# Designing a nanobody against an SgcJ/EcaC family oxidoreductase

The target is an SgcJ/EcaC family oxidoreductase from Actinomycetes, possibly a single domain of it.

Target sequence: MSQRSKDEEAIKEILLSMARAWNAGDGAGYAAPFLDDANYISYDGQLAEGRQVIQDIHQMLFDGPLKGSKMDDQHHGDPKIHFLTDDSAVIISVGGVSFGESAETDPDRGSIVSLTAVRQGDTWKLASFQNTRRQAAYQH

Starting nanobody: QLQLVESGGGLVQAGGSLRLSCTASGSANDMGWFRQGPGKEREFVAYIDESGTSTYYADSVKGRFTISRDNAKNTLYLQMNSLKSEDTAVYYCAALSTTGTLKLVWGKGTRVTVSS

Backbone model:
């Protein structure tokens, strides 16, 4: 039983917990893994600073334009986790989020998400989140 | 700094109508209305995108309330028809500011009281 394996499990559980919160329309639950001063960059280049801002904006979106959108909350996918230190990691997740209507299911226009996580005691938290929408012109 | 000022609240009989306005001091992206009734948490009422073409409503107000915006006047509206006692609340304007970092900006609210 390695600490590395426990840390990987904890990071993957963060991804699942965010998907469950998304599917429940729960802005507080979606933002909960973030550090108080985390940075969140949406696919269109908007920077939200802080966990409270992440929460408030996602709650508004879940009540409106993201109502009914879904993430896969059964499988974390196969994220690439690169530990930079024992207490820090970069995570790359591909295609982990789909938005309820068909516009987000086009495989040529999926998302790549980069996250930075840090361990604080027994708990992993997110320091940053960046969603980049893939463009068809750069696919091979 | 984006500031939002609501107006149009007041006392109205059940079944009546009111129109709320919210004037923004500068450019606002998407905008919405929220409300907080006595002893309740703040709840979503309606949302409109920056262009004014996409609207969303809470189920409790669908068919009775209409959100709209006039971008030339930097003003958001909420037309409230067929008012019920449960619509009694302080109504808050909200807007996304995209100049600099993304922020959710709130107005100070306008009170609506629906009497029977």
């Amino acid at each position: 039983m390695s600490q590395r394996s426990k840390d990987e499990e904890a990071i993957k559980e963060i991804l699942l917990s965010m998907a469950r919160a998304w599917n429940a329309g729960d802005g507080a639950g979606y933002a909960a893994p973030f550090l108080d001063d985390a940075n969140y960059i949406s696919y269109d280049g908007q920077l939200a600073e802080g966990r409270q801002v992440i929460q408030d904006i996602h709650q508004m979106l879940f009540d409106g334009p993201l109502k009914g959108s879904k993430m896969d909350d059964q499988h974390h996918g196969d994220p690439k986790i690169h530990f930079l230190t024992d207490d820090s990691a970069v995570i790359i997740s591909v295609g982990g989020v789909s938005f309820g209507e068909s516009a987000e299911t086009d495989p040529d226009r999926g998302s790549i998400v980069s996250l930075t996580a840090v361990r604080q005691g027994d708990t992993w938290k997110l320091a940053s989140f960046q969603n980049t929408r893939r463009q068809a012109a750069y696919q091979h | 700094q984006l500031q939002l000022v609501e107006s149009g609240g007041g006392l109205v009989q059940a079944g009546g109508s009111l129109r709320l306005s919210c004037t923004a001091s500068g450019s606002a992206n998407d905008m919405g209305w929220f409300r907080q009734g006595p002893g309740k948490e703040r709840e979503f009422v309606a949302y409109i995108d920056e262009s004014g073409t996409s609207t969303y409503y809470a189920d409790s107000v669908k068919g009775r309330f209409t959100i709209s915006r006039d971008n030339a006047k930097n003003t958001l509206y909420l037309q409230m028809n067929s008012l019920k006692s449960e619509d009694t609340a302080v109504y808050y304007c909200a807007a996304l500011s995209t100049t600099g970092t993304l922020k959710l900006v709130w107005g100070k609210g306008t009170r609506v009281t629906v009497s029977s």

The site on the target spans a strand (Q46 to E49), a helical face (including D56, I57, M60 and L61) and neighbouring loops. Numbering is sequential along each chain and follows no antibody scheme.

Structures and outcomes alike come from computation, not laboratory measurement. Each variant makes replacements in the parent sequence, meaning the best binder so far, and is compared with it.

## Variant 1

Problem: Binder Y47 rests on target M60 and P65, and binder T101 on target L47 and E49. Do Y47M and T101F increase binding, decrease it or leave it unchanged?

Solution: Predicted binding decreases sharply. No reliable complex emerges, so contacts cannot show which replacement is responsible.

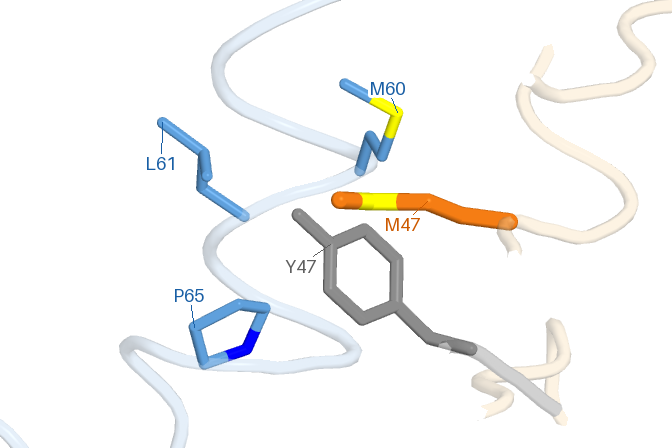
Y47M beside target M60, L61 and P65, with the old side chain gray, the new one orange and target residues blue. These views use one predicted model apiece and draw its polar contacts as dashes; the description keeps to bonds found in a majority of the models.

## Variant 2

Problem: Binder T101 touches target L47 and E49. Binder L102 touches target Q46, A48 and I57, and forms a backbone hydrogen bond with target L47. If built, would a T101V, L102F variant beat the parent sequence?

Solution: Probably not; it is predicted to fall short. The hydrogen bond survives, but V101 packs only against target E49 and F102 only against target Q46, which binder T98 no longer packs against. The ring may fit poorly between strand and helix.

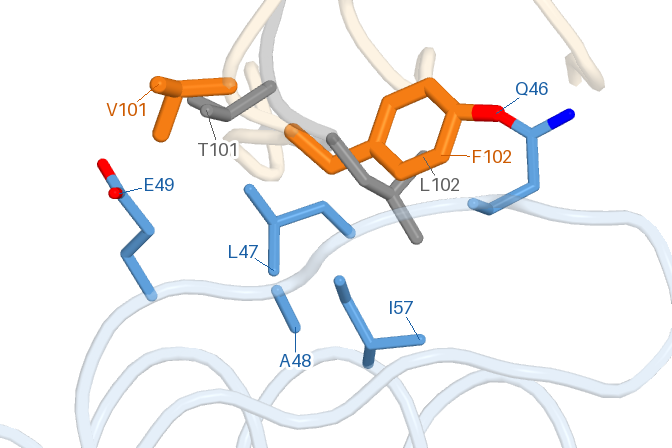
L102F and T101V beside target Q46 to E49 and I57.

## Variant 3

Problem: Binder Y56 lies against target G64 and P65, and binder L104 against target D56 and M60. Do Y56L and L104R leave affinity intact?

Solution: No, predicted affinity drops steeply, and the binder cannot be placed with confidence. Charged arginine may suit the greasy target M60 poorly, although its effect is not isolated.

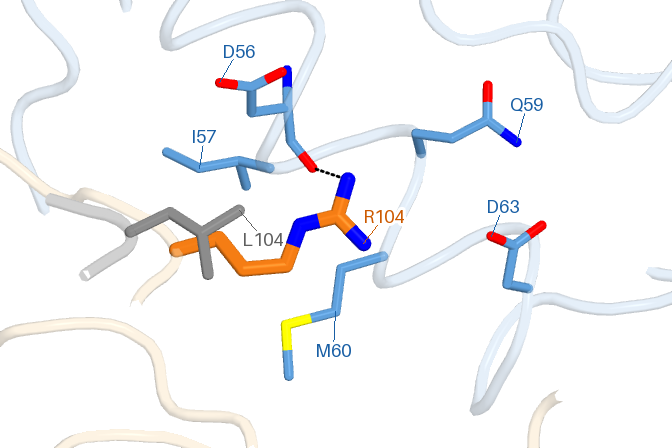
L104R beside target D56, I57, Q59, M60 and D63.

## Variant 4

Problem: Binder Y56 meets target G64 and P65, while binder L102 meets target Q46, A48 and I57. What is the net effect of Y56N with L102V?

Solution: A net loss in predicted binding. Both positions keep their partners, and V102 adds packing with target L47, while binder T98 loses its packing with target Q46. These small changes do not clearly explain the loss.

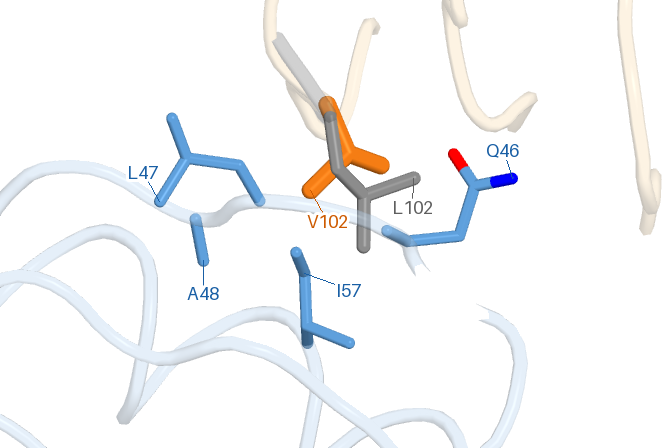
L102V beside target Q46, L47, A48 and I57.

## Variant 5

Problem: Binder Y47 covers target M60 and P65, and binder L102 spans target Q46, A48 and I57. Is binding increased, decreased or unchanged by Y47V with L102F?

Solution: Greatly decreased, by prediction, with no dependable bound arrangement. Variant 2 keeps a defined complex despite F102, which suggests that shrinking binder Y47 adds to the damage.

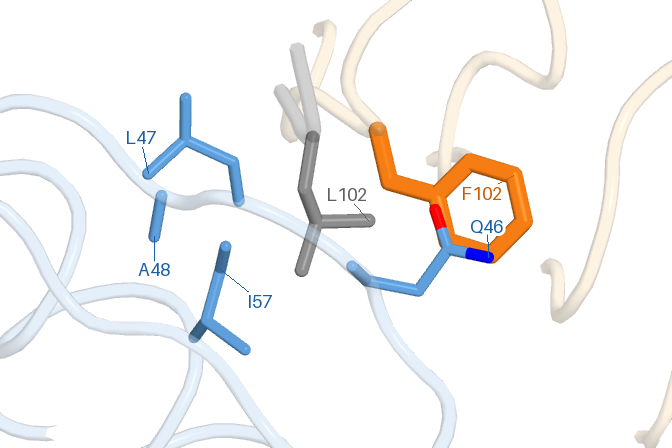
L102F overlaid on the parent's pose, beside target Q46, L47, A48 and I57.

## Variant 6

Problem: Binder Y47 contacts target M60 and P65, and binder T101 contacts target L47 and E49. Would a Y47Q, T101R variant outperform the parent sequence?

Solution: Probably not; its computed binding falls far short, and its placement is uncertain. Glutamine may be a poor substitute for a ring on this nonpolar patch, and any attraction between arginine and target E49 seems insufficient to compensate.

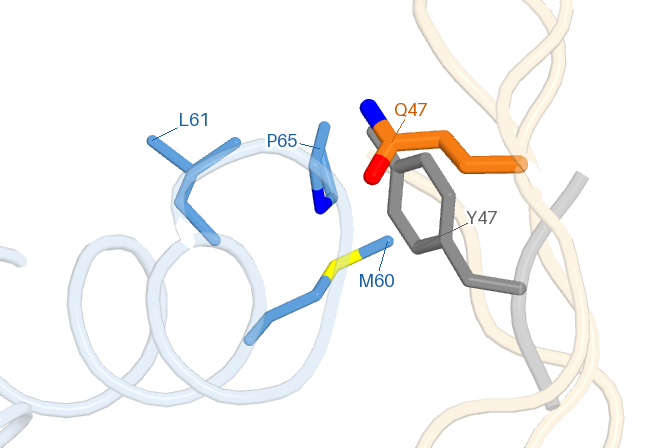
Y47Q beside target M60, L61 and P65.

## Variant 7

Problem: Binder Y56 touches target G64 and P65, and binder L102 touches target Q46, A48 and I57. Does affinity stay the same after Y56V and L102I?

Solution: No, predicted affinity increases, and this variant becomes the parent sequence. V56 touches only target P65. I102 keeps target Q46, A48 and the backbone bond to target L47, while binder T98 loses its packing with target Q46. Having fewer contacts does not explain the gain. Isoleucine favors extended backbones and may steady the pairing with the target strand, but neither replacement is tested alone.

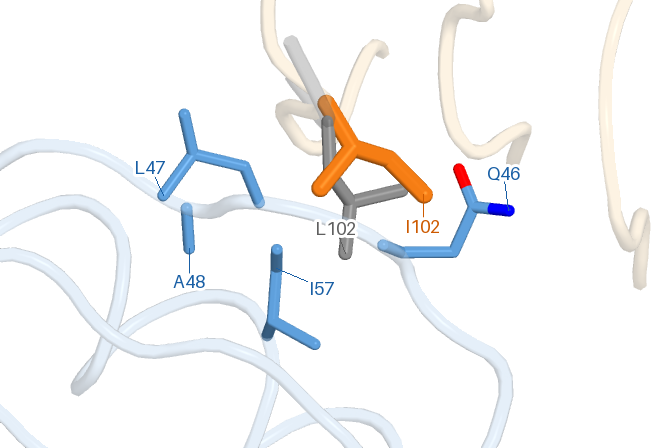
L102I beside target Q46, L47, A48 and I57.

## Variant 8

Problem: Binder T101 sits against target L47 and E49, and binder I102 against target Q46 and A48. What net change follows T101V with I102L?

Solution: A net loss in modelled binding. V101 keeps only target E49. L102 retains the backbone bond but trades target Q46 and A48 for I57. Looser packing along the strand is a plausible cause.

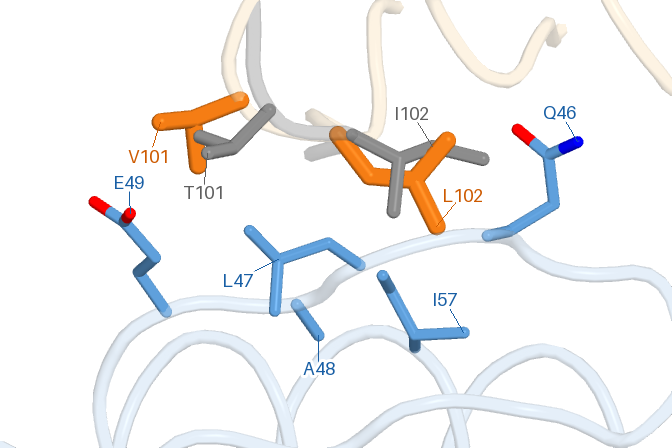
I102L and T101V beside target Q46 to E49 and I57.

## Variant 9

Problem: Binder V56 touches target P65, and binder L104 touches target D56 and M60. Do V56L and L104N raise binding, lower it or leave it unchanged?

Solution: Predicted binding is much lower, and no trustworthy complex forms. As in variant 3, a polar residue at binder position 104 may cover target M60 poorly, though both variants also carry L56.

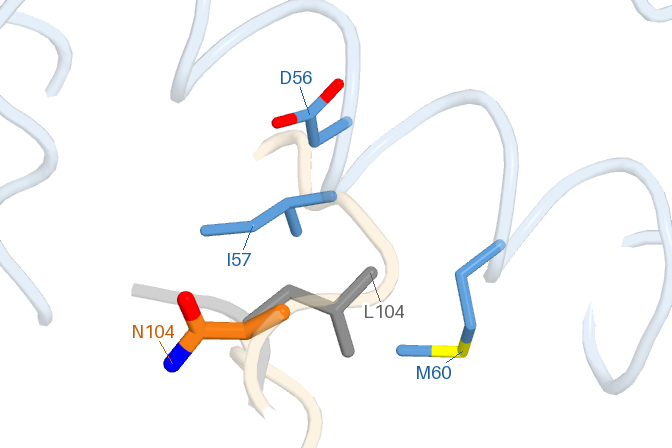
L104N overlaid on the parent's pose, beside target D56, I57 and M60.

## Variant 10

Problem: Binder V56 meets target P65, while binder L104 leans on target D56 and M60. If made, would a V56Y, L104A variant surpass the parent sequence?

Solution: Probably not; it is predicted to bind far more weakly. Y56 reaches target G64 and P65, but A104 only grazes target V53 and D56. The binder shifts: its I102 gains target I57, its F44 loses target G64, and its Y47 loses target L61. Alanine is probably too small to brace against the helix.

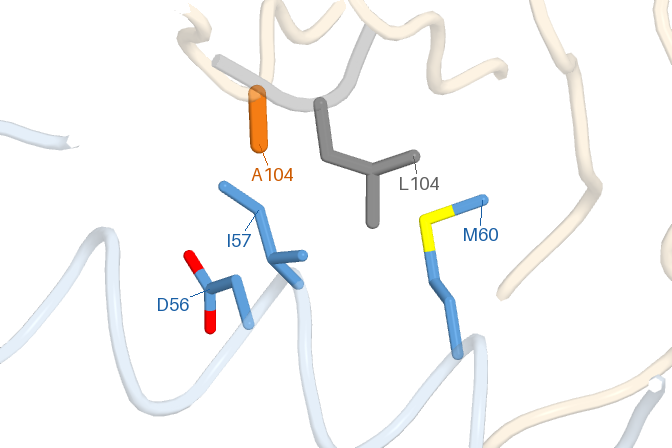
L104A beside target D56, I57 and M60.

## Variant 11

Problem: Binder L96 presses against target I57 and M60, and binder T101 against target L47 and E49. Is affinity preserved with L96D and T101A?

Solution: No, computed affinity falls heavily, leaving no credible placement. Burying aspartate against nonpolar helix residues is probably costly, and alanine may also give up strand packing.

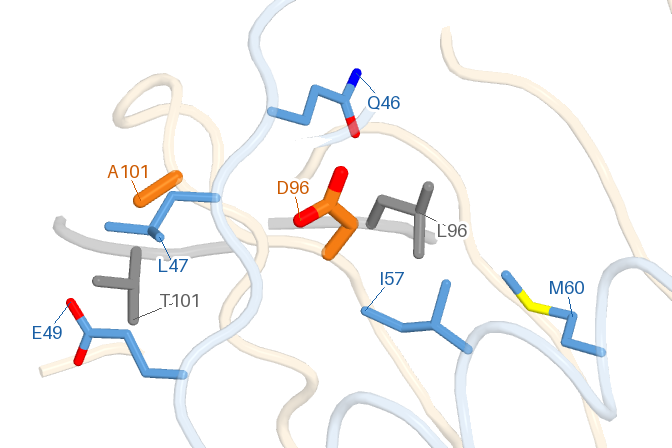
T101A and L96D beside target Q46, L47, E49, I57 and M60.

## Variant 12

Problem: Binder N29 just brushes target Q46, and binder V56 rests on target P65. What is the overall effect of N29Y with V56W?

Solution: A net gain in predicted binding, so both replacements enter the parent sequence. Y29 hydrogen-bonds to target D44 and lies against target D44 and Q46, while W56 stays on target P65. Tyrosine's reach appears to extend the interface, and tryptophan may suit the proline ring, but their contributions cannot be separated.

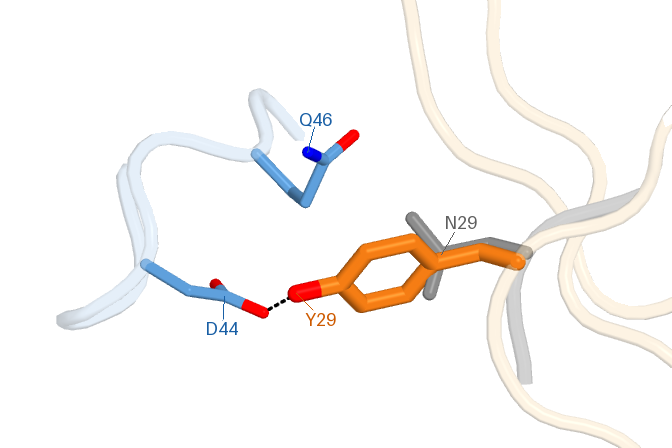
N29Y beside target D44 and Q46.

## Variant 13

Problem: Binder W56 covers target P65, and binder T98 lightly touches target Q46. With W56Q and T98V, is binding increased, decreased or unchanged?

Solution: Strongly decreased, as modelled. Q56 still meets target P65, but V98 makes no lasting contact. Binder Y29 loses its hydrogen bond and packing with target D44, and binder Y47 loses target M60, suggesting that the disturbance spreads across the interface.

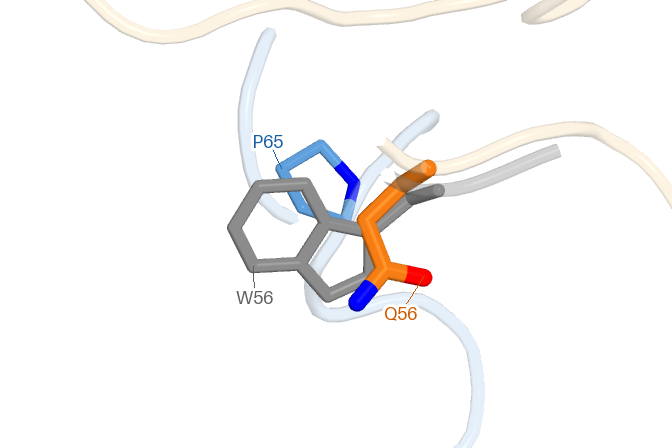
W56Q beside target P65.

## Variant 14

Problem: In the current parent sequence, Y47 touches target M60, L61 and P65, and I102 touches target Q46, A48 and I57. Would a Y47M, I102L variant beat it?

Solution: Probably not; weaker binding is expected. M47 loses target L61, and L102 loses target A48 while keeping the backbone bond. Binder Y29 also stops packing against target D44. Both new side chains may fill their spaces less fully.

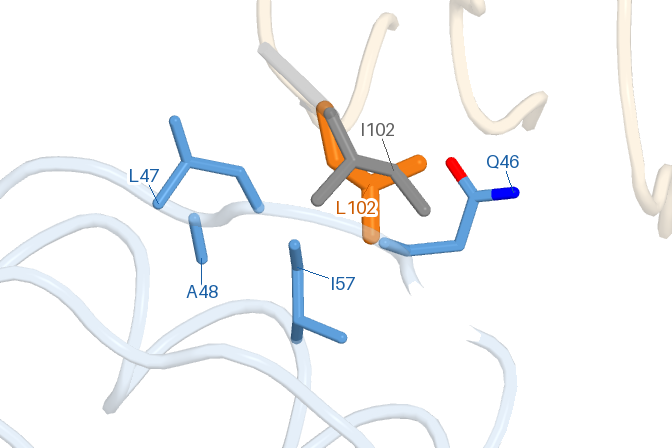
I102L beside target Q46, L47, A48 and I57.

## Variant 15

Problem: Binder L96 contacts target I57 and M60, and binder T101 contacts target L47 and E49. Do L96M and T101Y leave affinity intact?

Solution: No, predicted affinity drops greatly. Both new residues keep the same partners, yet binder Y29 loses its hydrogen bond and packing with target D44. The longer side chains may subtly alter how the binder sits.

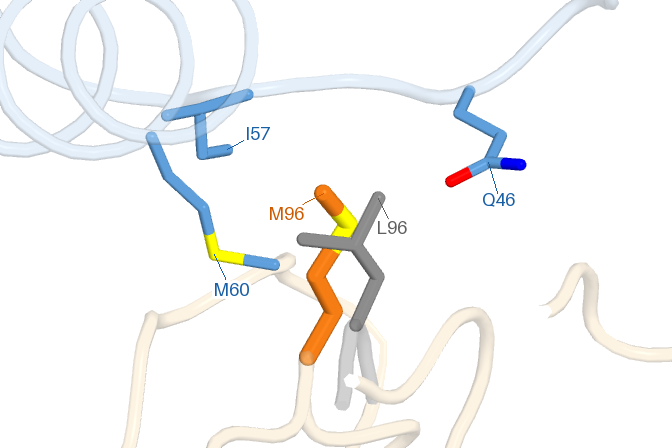
L96M beside target Q46, I57 and M60.

## What the target wants

The best design is variant 12, which carries N29Y, Y56W and L102I relative to the start. It is predicted to bind better than the starting nanobody, with moderate confidence in the modelled interface.

Final sequence: QLQLVESGGGLVQAGGSLRLSCTASGSAYDMGWFRQGPGKEREFVAYIDESGTSTWYADSVKGRFTISRDNAKNTLYLQMNSLKSEDTAVYYCAALSTTGTIKLVWGKGTRVTVSS

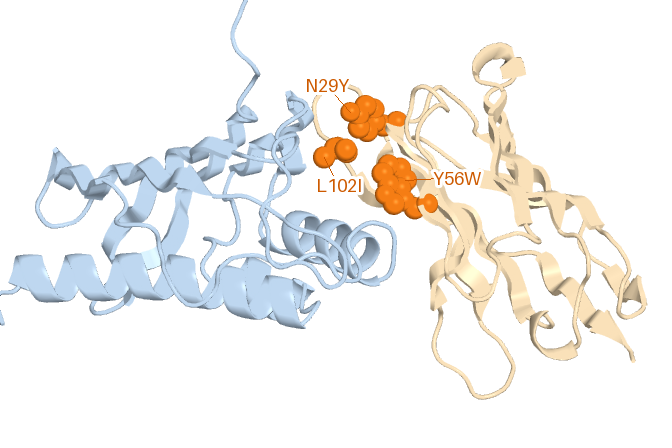
The final complex, with the target pale blue, the binder pale orange and the side chains changed from the start as orange spheres.

The predictions favor a nonpolar cover over target M60 and its neighbours, supplied by binder F34, Y47, L96 and L104. Along the target strand, they favor small T101 and branched, hydrophobic I102 in the binder, the latter joined by a backbone hydrogen bond to target L47. Aromatic residues suit the edges: binder Y29 hydrogen-bonds to target D44, and binder F44 and W56 meet target P65.

The predictions disfavor charged, polar or tiny substitutes for binder L96 and L104, removal of the Y47 ring, and bulky substitutes for T101 or I102. Because every replacement is tested alongside another, these preferences for individual positions remain inferences.